# An antibody Fv against a Prevotellaceae DUF6984 protein

The target was a DUF6984 domain-containing protein from Prevotellaceae. Its site combined strands bearing aromatic and acidic side chains with several surrounding loops.

Target sequence: MAIEYKNTIRRPTLEELLLIEYLAQKGQYRLEADWQQSIWVEPITEERMGPIAIAMNNGVPQKNIRSYWIADCHFYDEDGMGVAAYLLVDGTRSLCELDLWKYDDTEILSLPSSTDKFEDIPMGKSFKRW

Starting Fv: VH: EVQLQQSGAELVKPGASVKISCKASGYVFTLRDMNWVKQSRGKSLEWIGYIEPRIGETNYNQRFKGKATLTVDKSSSTAYIQLNSLTSEDSAVYYCARQMHRQNGILDYWGQGTSVTVSS VL: DIVMTQTTSSLSASLGDRVTISCRASQDIEEYLNWYQQKPDGTVKLLLYYTNILYSGVPSRFSGSGSGTDYSLTISNLEPEDIATYYCQQDYSDTVTFGGGTKLEIK

Modelled complex:
């Protein structure tokens, strides 16, 4: 059962912006000069640090759309557990989701505040597109 | 607490179809892909495929294309597998299994299994 | 398809023993290797994923190792509830495959 939080549409946090920008650059996605002023996000789940839907250009985030991977990375949470991050685009190639997965499936405690914490995913090769 | 509750055992004739349900609870159904796995008597496990409940998209093991059809009902948090044109080779236990994350093939919770017996 | 081979189909050990179950892949799977426990009643549980990451709630006496084509599951201090069949599984390729299983019996 999906739960929708209408009042949760918000601006990204600074840490979310950092991660989105890092992944966009890695995936060769061009960000407009003022992109940070027109991006909106909405949590997809009840989790505090779960996946977020993204809308660019002051659009409305969409949770139930077809999306496509363009980049990923890995970082370590405060408790030392690994977290994979994935950036996705919709069918028009506009950013639509930042997906996060902590490997032990527990709640993510924090996102890094510095790009030197981001690494390639240790699971290695091309991302499984299931 | 995550639970995957499957429908009961099926005894069916060759050529028939069967539909097995897998009702999910304890998590957001649309966020985790649902896999199906076949285990023939005393044999290893065979992966059938998965369905993405959020958009209804499926990915099948080539060996099961045309044999199996995966569907979901989001309103009841239930996944289904339909097996068509049954033969004795389809006699097995069928499991639903939740994918830990849509970007991997790790199966972190499993249903109790549904026995299908195809007999003449 | 990537063939996963568990050459030992059955294994007997005593309570308190350390057992190692082997798994070989037909090609390099870059540590994309998971382990499952199937109890005699058919219940299946994830033990480890990505070779050596312990799944939440799994006792620390379970551990994994390996690289390339060769992987193993180690169970230390064997307990009665460890009577089960153990399967390796690769998720390196788009088509997931499992090993043939290793049935563990306690003397």
């Amino acid at each position: 059962m999906a739960i929708e939080y209408k009042n949760t549409i918000r601006r990204p946090t600074l840490e979310e912006l950092l991660l989105i920008e890092y992944l966009a650059q890695k995936g060769q996605y061009r960000l407009e000069a003022d992109w940070q002023q027109s991006i909106w996000v909405e949590p997809i789940t009840e989790e505090r640090m779960g996946p977020i839907a993204i809308a660019m250009n002051n659009g409305v985030p969409q949770k139930n759309i077809r999306s496509y991977w363009i980049a990923d990375c890995h970082f370590y949470d405060e408790d030392g557990m690994g977290v994979a991050a994935y950036l996705l685009v919709d069918g028009t190639r506009s950013l639509c989701e930042l997906d996060l997965w902590k490997y032990d499936d527990t709640e993510i405690l924090s996102l890094p505040s510095s790009t030197d914490k981001f690494e390639d995913i240790p699971m290695g090769k091309s991302f499984k597109r299931w | 607490e995550v639970q995957l509750q499957q429908s009961g055992a099926e005894l069916v004739k060759p050529g028939a179809s069967v539909k097995i349900s897998c009702k999910a609870s304890g998590y957001v159904f649309t966020l985790r892909d649902m896999n199906w796995v076949k285990q023939s008597r005393g044999k290893s496990l065979e992966w059938i495929g998965y369905i993405e409940p959020r958009i209804g998209e499926t990915n099948y093991n080539q060996r099961f294309k045309g044999k199996a059809t995966l569907t979901v009902d989001k309103s009841s948090s239930t996944a289904y597998i339909q097996l068509n044109s049954l033969t004795s080779e389809d006699s097995a236990v069928y499991y639903c299994a939740r994918q830990m994350h849509r970007q991997n093939g790790i199966l972190d919770y499993w249903g109790q299994g549904t026995s299908v017996t195809v007999s003449s | 398809d990537i063939v996963m081979t568990q050459t030992t189909s059955s294994l007997s050990a005593s309570l308190g023993d350390r057992v190692t179950i082997s798994c070989r892949a037909s090609q390099d799977i870059e540590e994309y290797l998971n382990w499952y426990q199937q109890k005699p009643d058919g219940t299946v549980k994830l033990l480890l994923y990505y070779t050596n990451i312990l799944y939440s709630g799994v006792p620390s006496r379970f551990s994994g190792s390996g690289s390339g084509t060769d992987y193993s599951l180690t169970i230390s201090n064997l307990e009665p509830e460890d009577i089960a069949t153990y399967y390796c599984q690769q998720d390196y390729s788009d088509t997931v495959t499992f090993g043939g299983g290793t049935k563990l019996e306690i003397k």

All structures were computed rather than measured, and every effect described here rests on how a structure prediction model scored the interface. Antibody residues carry H: or L: for the heavy or light chain and are numbered sequentially along each, while target residues have no prefix. Each mutant was made from the reference, the best design up to that point, and compared with it.

## The heavy-chain loops and the light-chain rim

The first mutant was H:T30I/H:N104S. H:Thr30 in CDR-H1 had no steady contact with the target, and H:Asn104 in CDR-H3 only grazed Trp101 and Trp130. Predicted affinity was higher, and this became the reference. H:Ile30 brushed Ile44, while H:Ser104 had no consistent partner. The Fv shifted, bringing H:Val28 onto Thr45, H:Leu31 onto Pro51 and H:Arg54 onto Ile44, though H:His101 lost its hydrogen bond to Asp99. The gain may have come from this reseating, and neither edit can be credited alone.

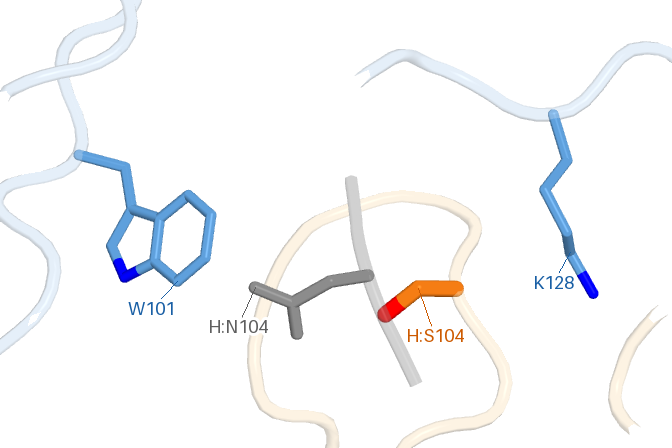
H:N104S with Trp101 and Lys128, the old side chain in gray, the new one in orange and target residues in blue. The close-ups each come from a single predicted structure, whose polar contacts are dashed; the description keeps to bonds found in a majority of the models.

H:R102S/L:Y32M changed both chains. H:Arg102 formed salt bridges with Glu97 and Asp99, hydrogen-bonded to Ser67 and lay against Phe127, while L:Tyr32 rested on Lys128. Predicted binding was much weaker. In an altered pose, the serine scarcely reached Phe127 and the methionine lay on Lys125. Removing a positive charge from two carboxylates was the likeliest cause, although the edits were not separated.

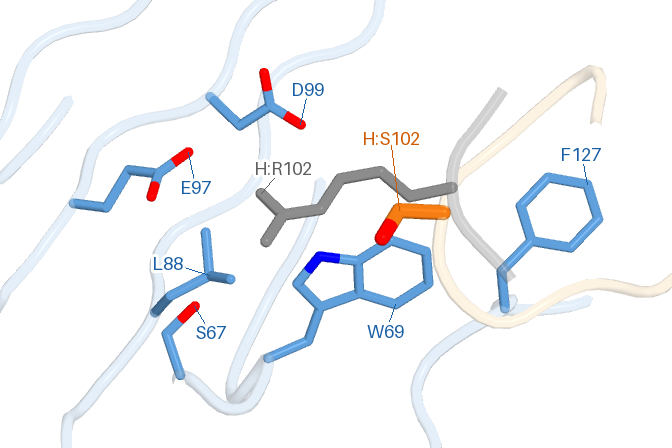
H:R102S with Ser67, Glu97, Asp99 and Phe127.

In H:L31I/L:Y50I, the original leucine packed against Thr45 and Pro51, and the tyrosine against Met123 and Gly124. The mutant was inferior by the score. The pose moved, leaving H:Ile31 in marginal contact with Ile44 and Thr45, and L:Ile50 on Met123 alone. Isoleucine branches close to the backbone and may have fitted one or both surfaces less well.

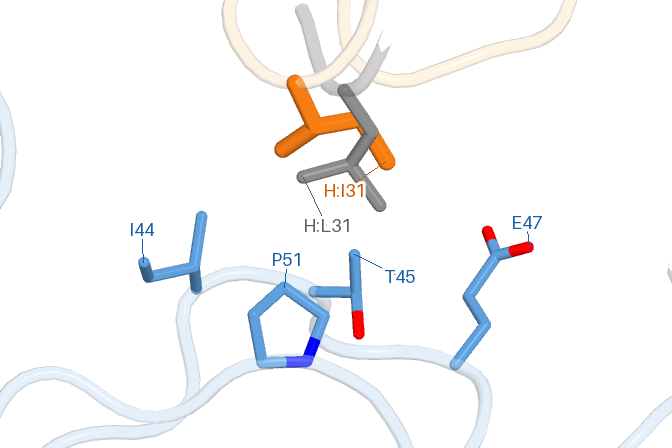
H:L31I with Ile44, Thr45, Glu47 and Pro51.

## The acidic strand

H:R102Y changed only the arginine that paired with Glu97 and Asp99. Predicted affinity was lower. Tyrosine hydrogen-bonded to Asp99, and H:Glu52 gained a salt bridge to Arg66, but the arginine's other contacts were gone. A neutral hydroxyl was apparently only a partial substitute for a guanidinium group serving both acids.

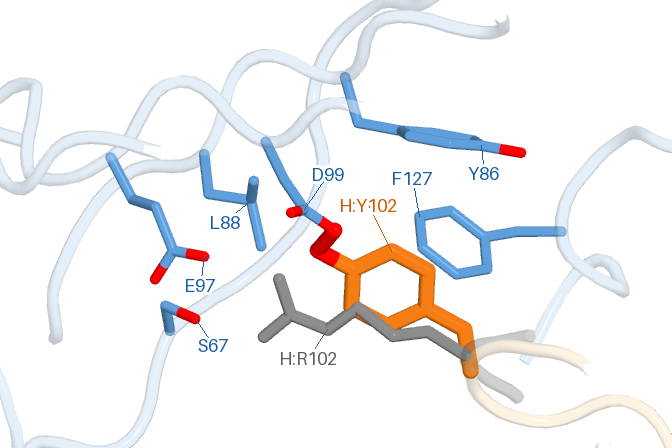
H:R102Y with Tyr86, Glu97, Asp99 and Phe127.

Next came H:R54L/L:D94I. H:Arg54 in CDR-H2 also paired with Glu97, besides touching Ile44 and hydrogen-bonding to the Lys63 backbone, and L:Asp94 sat against Trp130. This mutant was far inferior by the score. The Fv could not be placed reliably, so no new contacts could be read. Leucine can make neither of the arginine's polar interactions, a plausible cost, but the light-chain edit may have contributed.

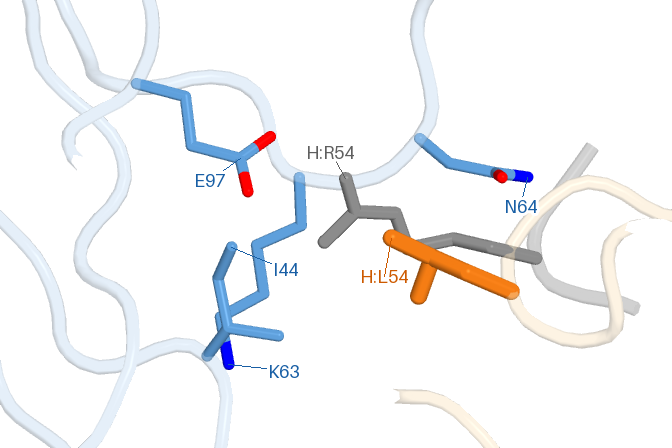
H:R54L with Ile44, Lys63, Asn64 and Glu97.

## The light chain beside Lys128

L:Y32S removed the CDR-L1 ring that leaned on Lys128. Predicted binding was essentially unchanged, and the reference kept its tyrosine. Serine made no lasting contact, the pose shifted, and L:Tyr49 lost its hydrogen bond to Lys125. Those contacts seemed to add little net benefit in this background.

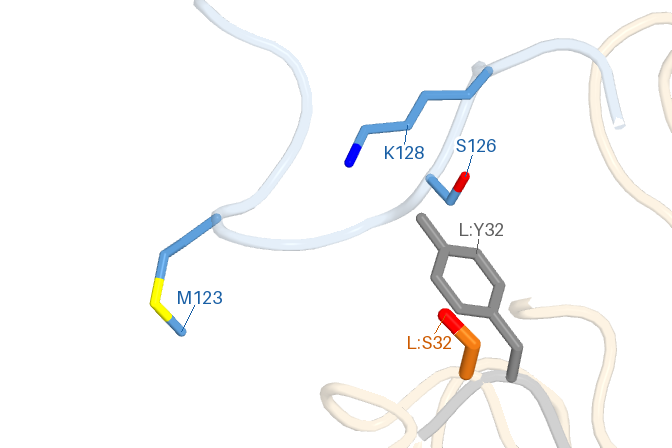
L:Y32S with Met123, Ser126 and Lys128.

L:D91S altered a CDR-L3 residue that hydrogen-bonded to Lys128 through its own backbone. Predicted binding was stronger, and the edit was carried forward. Serine only brushed Lys128 in this model, so the contacts did not explain the gain. Possibly a small neutral group cost less to shield from water than a carboxylate without a salt bridge.

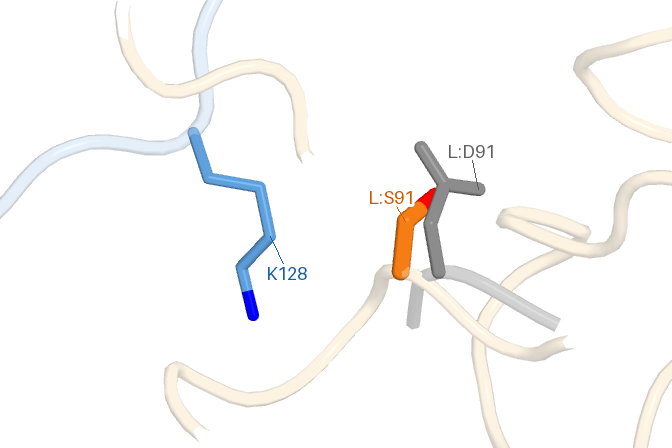
L:D91S with Lys128.

## The heavy-chain arginines

H:R54Y/H:H101A replaced the arginine that engaged Ile44, Lys63, Asn64 and Glu97, along with a CDR-H3 histidine lying against Trp101 and Phe127. Predicted affinity was much lower, and no dependable pose emerged. Loss of the salt bridge, of the histidine's ring packing, or of both could have been responsible.

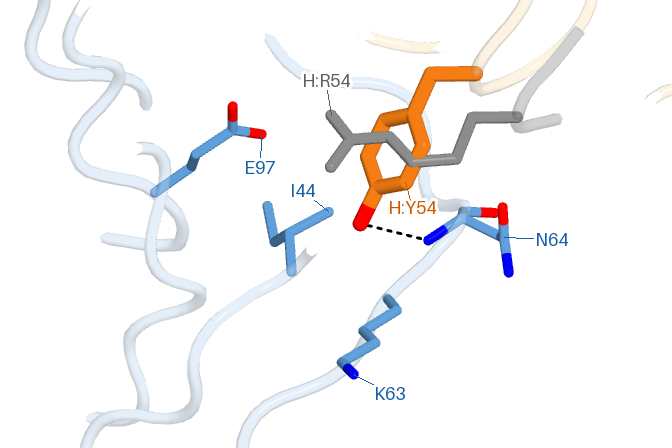
H:R54Y with Ile44, Lys63, Asn64 and Glu97.

H:R32L exchanged a CDR-H1 arginine that formed a salt bridge with Asp105. The mutant was superior by the score and became the reference. Leucine had no steady target contact, but H:His101 regained its hydrogen bond to Asp99, and H:Arg102 added packing on Tyr86 and a main-chain hydrogen bond with Lys128. The benefit was probably indirect, through a better seated CDR-H3. Asp105 also had another partner in H:Arg98, which may have made this bridge dispensable.

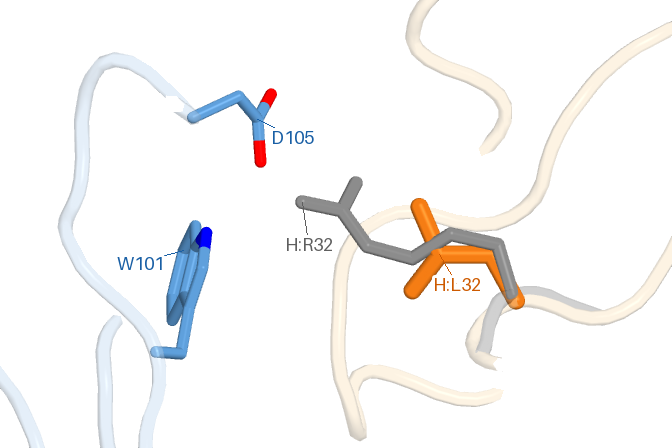
H:R32L with Trp101 and Asp105.

H:R102P/L:Y32S returned to two earlier positions. H:Arg102 now contacted both strand acids, Tyr86, Phe127 and the Lys128 backbone, and L:Tyr32 still lay on Lys128. Predicted binding was far weaker, and the placement of the Fv was uncertain. Since L:Y32S had been neutral in an earlier reference, proline was the likelier cause. It lacks both the charge and a backbone NH, and it restricts loop conformation.

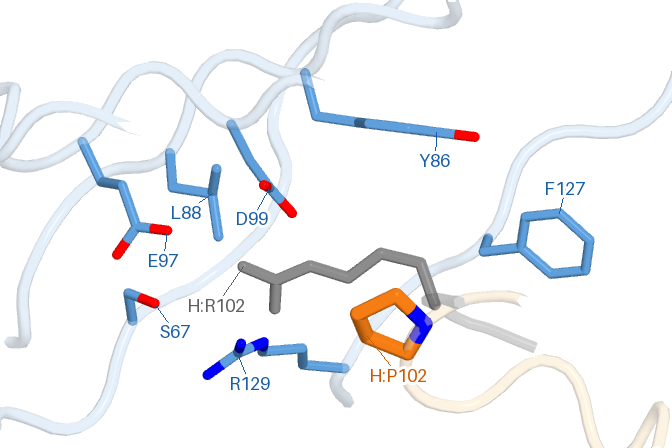
H:R102P with Tyr86, Glu97, Asp99 and Phe127.

## The loop from Met123 to Trp130

L:S91W put an indole where serine's backbone hydrogen-bonded to Lys128 and Trp130 in the current reference. The result was a much lower predicted affinity. Tryptophan reached Phe127, but the pose changed and H:Arg102 came away from Tyr86 and Phe127. The bulky ring appeared to win its contact at the expense of CDR-H3.

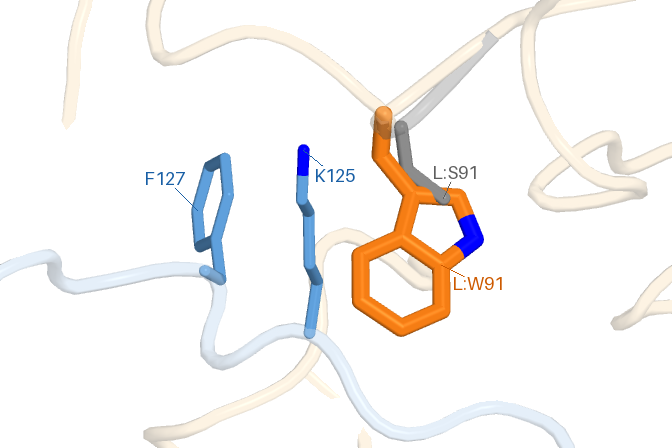
L:S91W with Lys125 and Phe127, the old binder laid onto the new pose.

In H:S104F/L:S93D, the heavy-chain serine hydrogen-bonded to the Lys128 backbone and touched Arg129 and Trp130, while the light-chain serine's backbone bonded to Trp130. Predicted affinity was higher, and both edits entered the reference. H:Phe104 kept the main-chain bond and packed along Lys128, Arg129 and Trp130, whereas L:Asp93 only skimmed Lys128 and Trp130. A phenyl ring suits an indole and the aliphatic stems of basic residues, and aspartate might complement the loop's positive charge, so either edit could have helped.

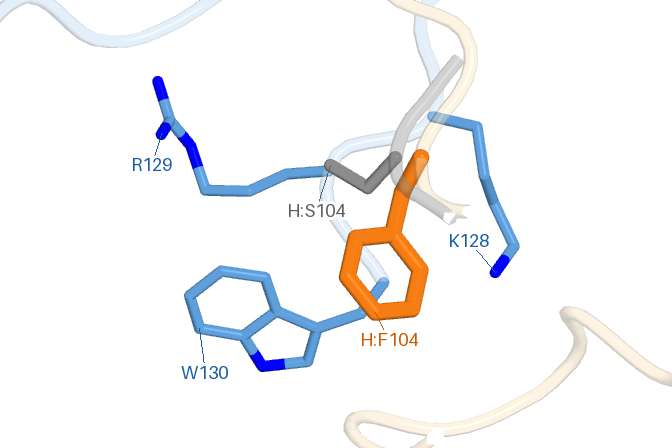
H:S104F with Lys128, Arg129 and Trp130.

L:Y49W/L:S91Q changed a framework tyrosine hydrogen-bonded to Lys125 and the serine whose backbone bonded to Lys128. By the score, it was inferior. L:Trp49 lay on Met123 instead, L:Gln91 found no stable partner, and H:Phe104 lost its packing on Lys128. The missing hydroxyl or the longer side chain at L:91 may have unsettled the fit to this loop.

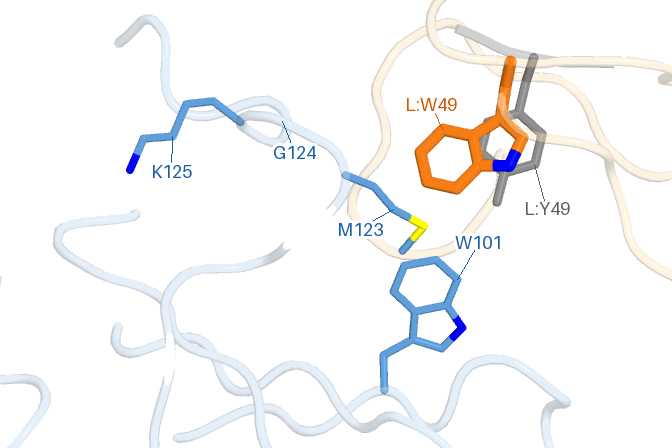
L:Y49W with Trp101, Met123, Gly124 and Lys125.

## The loops flanking CDR-H3

H:I55F enlarged a CDR-H2 residue that nestled against Asn64, Ile65 and Arg66. Predicted binding was much weaker. Phenylalanine touched the same residues, while neighbouring H:Arg54 lost its packing on Asn64. That modest change hardly explained so large an effect, though a flat ring may have fitted this loop less well than a branched aliphatic group.

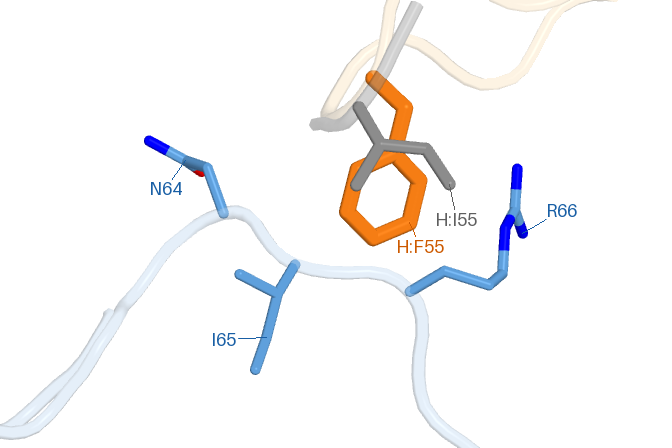
H:I55F with Asn64, Ile65 and Arg66.

H:I30T/L:S91K restored threonine where isoleucine grazed Ile44, and replaced the serine whose backbone bonded to Lys128. The pair was far inferior by the score. Neither new residue held a target contact. L:Glu31 gained a salt bridge to Lys125, but H:Arg54 and H:Arg102 lost their bonds to the target backbone. A long cation near Lys128 was plausibly unfavorable, although the reversion may also have cost something.

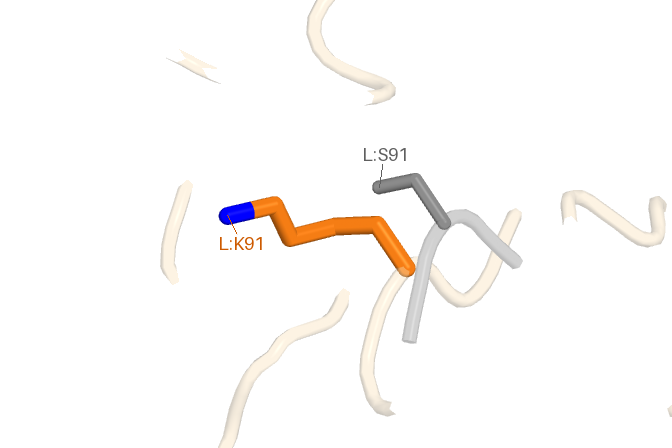
L:S91K, with no target residue close enough to be drawn.

## The tip of CDR-H3

H:Q103F replaced a glutamine that lay against Lys125 and hydrogen-bonded to the backbone of Lys125 and Ser126. Predicted affinity was far lower. In a shifted pose, phenylalanine settled among Trp69, Tyr86, Leu88 and Phe127, while H:Arg102 lost its packing on Tyr86 and Phe127 and H:His101 its bond to Asp99. The ring seemed to compete for the arginine's surface while giving up the glutamine's hydrogen bonds.

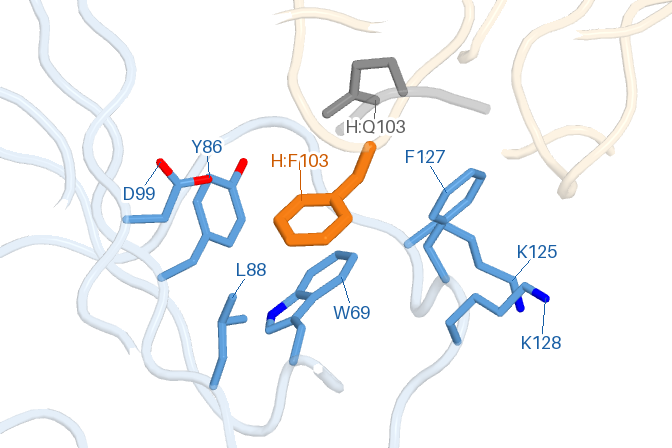
H:Q103F with Trp69, Tyr86, Leu88, Lys125 and Phe127.

H:Q103S put a short polar group in place of the same glutamine, which reached Lys125 and Ser126. Predicted binding was weaker. Serine touched Phe127 instead, and both H:Arg102 and H:Phe104 lost their main-chain bonds with Lys128. Together, the two substitutions suggested that glutamine's reach and amide kept CDR-H3 aligned with the target loop.

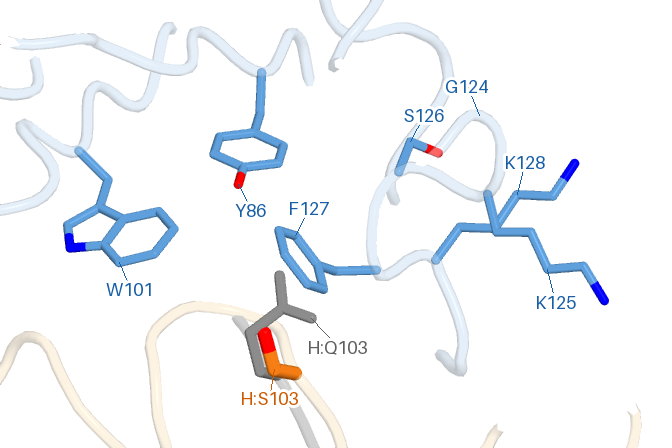
H:Q103S with Lys125, Ser126, Phe127 and Lys128.

## The whole interface

The best design was the reference established by H:S104F/L:S93D. Relative to the start it carried H:T30I/H:R32L/H:N104F/L:D91S/L:S93D. Its predicted affinity was far higher than that of the starting Fv, and its interface was modelled with confidence.

Final Fv: VH: EVQLQQSGAELVKPGASVKISCKASGYVFILLDMNWVKQSRGKSLEWIGYIEPRIGETNYNQRFKGKATLTVDKSSSTAYIQLNSLTSEDSAVYYCARQMHRQFGILDYWGQGTSVTVSS VL: DIVMTQTTSSLSASLGDRVTISCRASQDIEEYLNWYQQKPDGTVKLLLYYTNILYSGVPSRFSGSGSGTDYSLTISNLEPEDIATYYCQQSYDDTVTFGGGTKLEIK

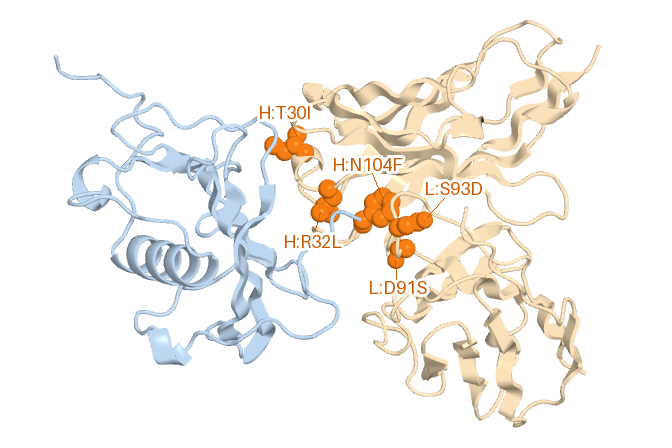
The final complex, with the target pale blue, the binder pale orange and side chains that differ from the start as orange spheres.

The predictions favored an interface centred on CDR-H3, with arginine at H:102 to pair with Glu97 and Asp99, and glutamine at H:103 to reach the backbone of Lys125 and Ser126. Beside them, H:Met100 and H:His101 covered Trp101, and H:Phe104 lay along Lys128 to Trp130, although its benefit was seen only together with L:Asp93. In CDR-H2 they favored isoleucine over an aromatic ring at H:55 and, on the evidence of paired edits, arginine at H:54 facing Glu97. Small, neutral serine was preferred at L:91, and leucine over arginine at H:32, whereas L:32 tolerated losing its ring.

The changes to avoid, by these predictions, were removing positive charge opposite the acidic strand, putting long or bulky side chains at L:91, and adding aromatic contacts that displaced H:Arg102. A new contact was a poor guide in itself, since several mutants gained one while CDR-H3 lost its modelled hold on the strands or the Lys128 loop.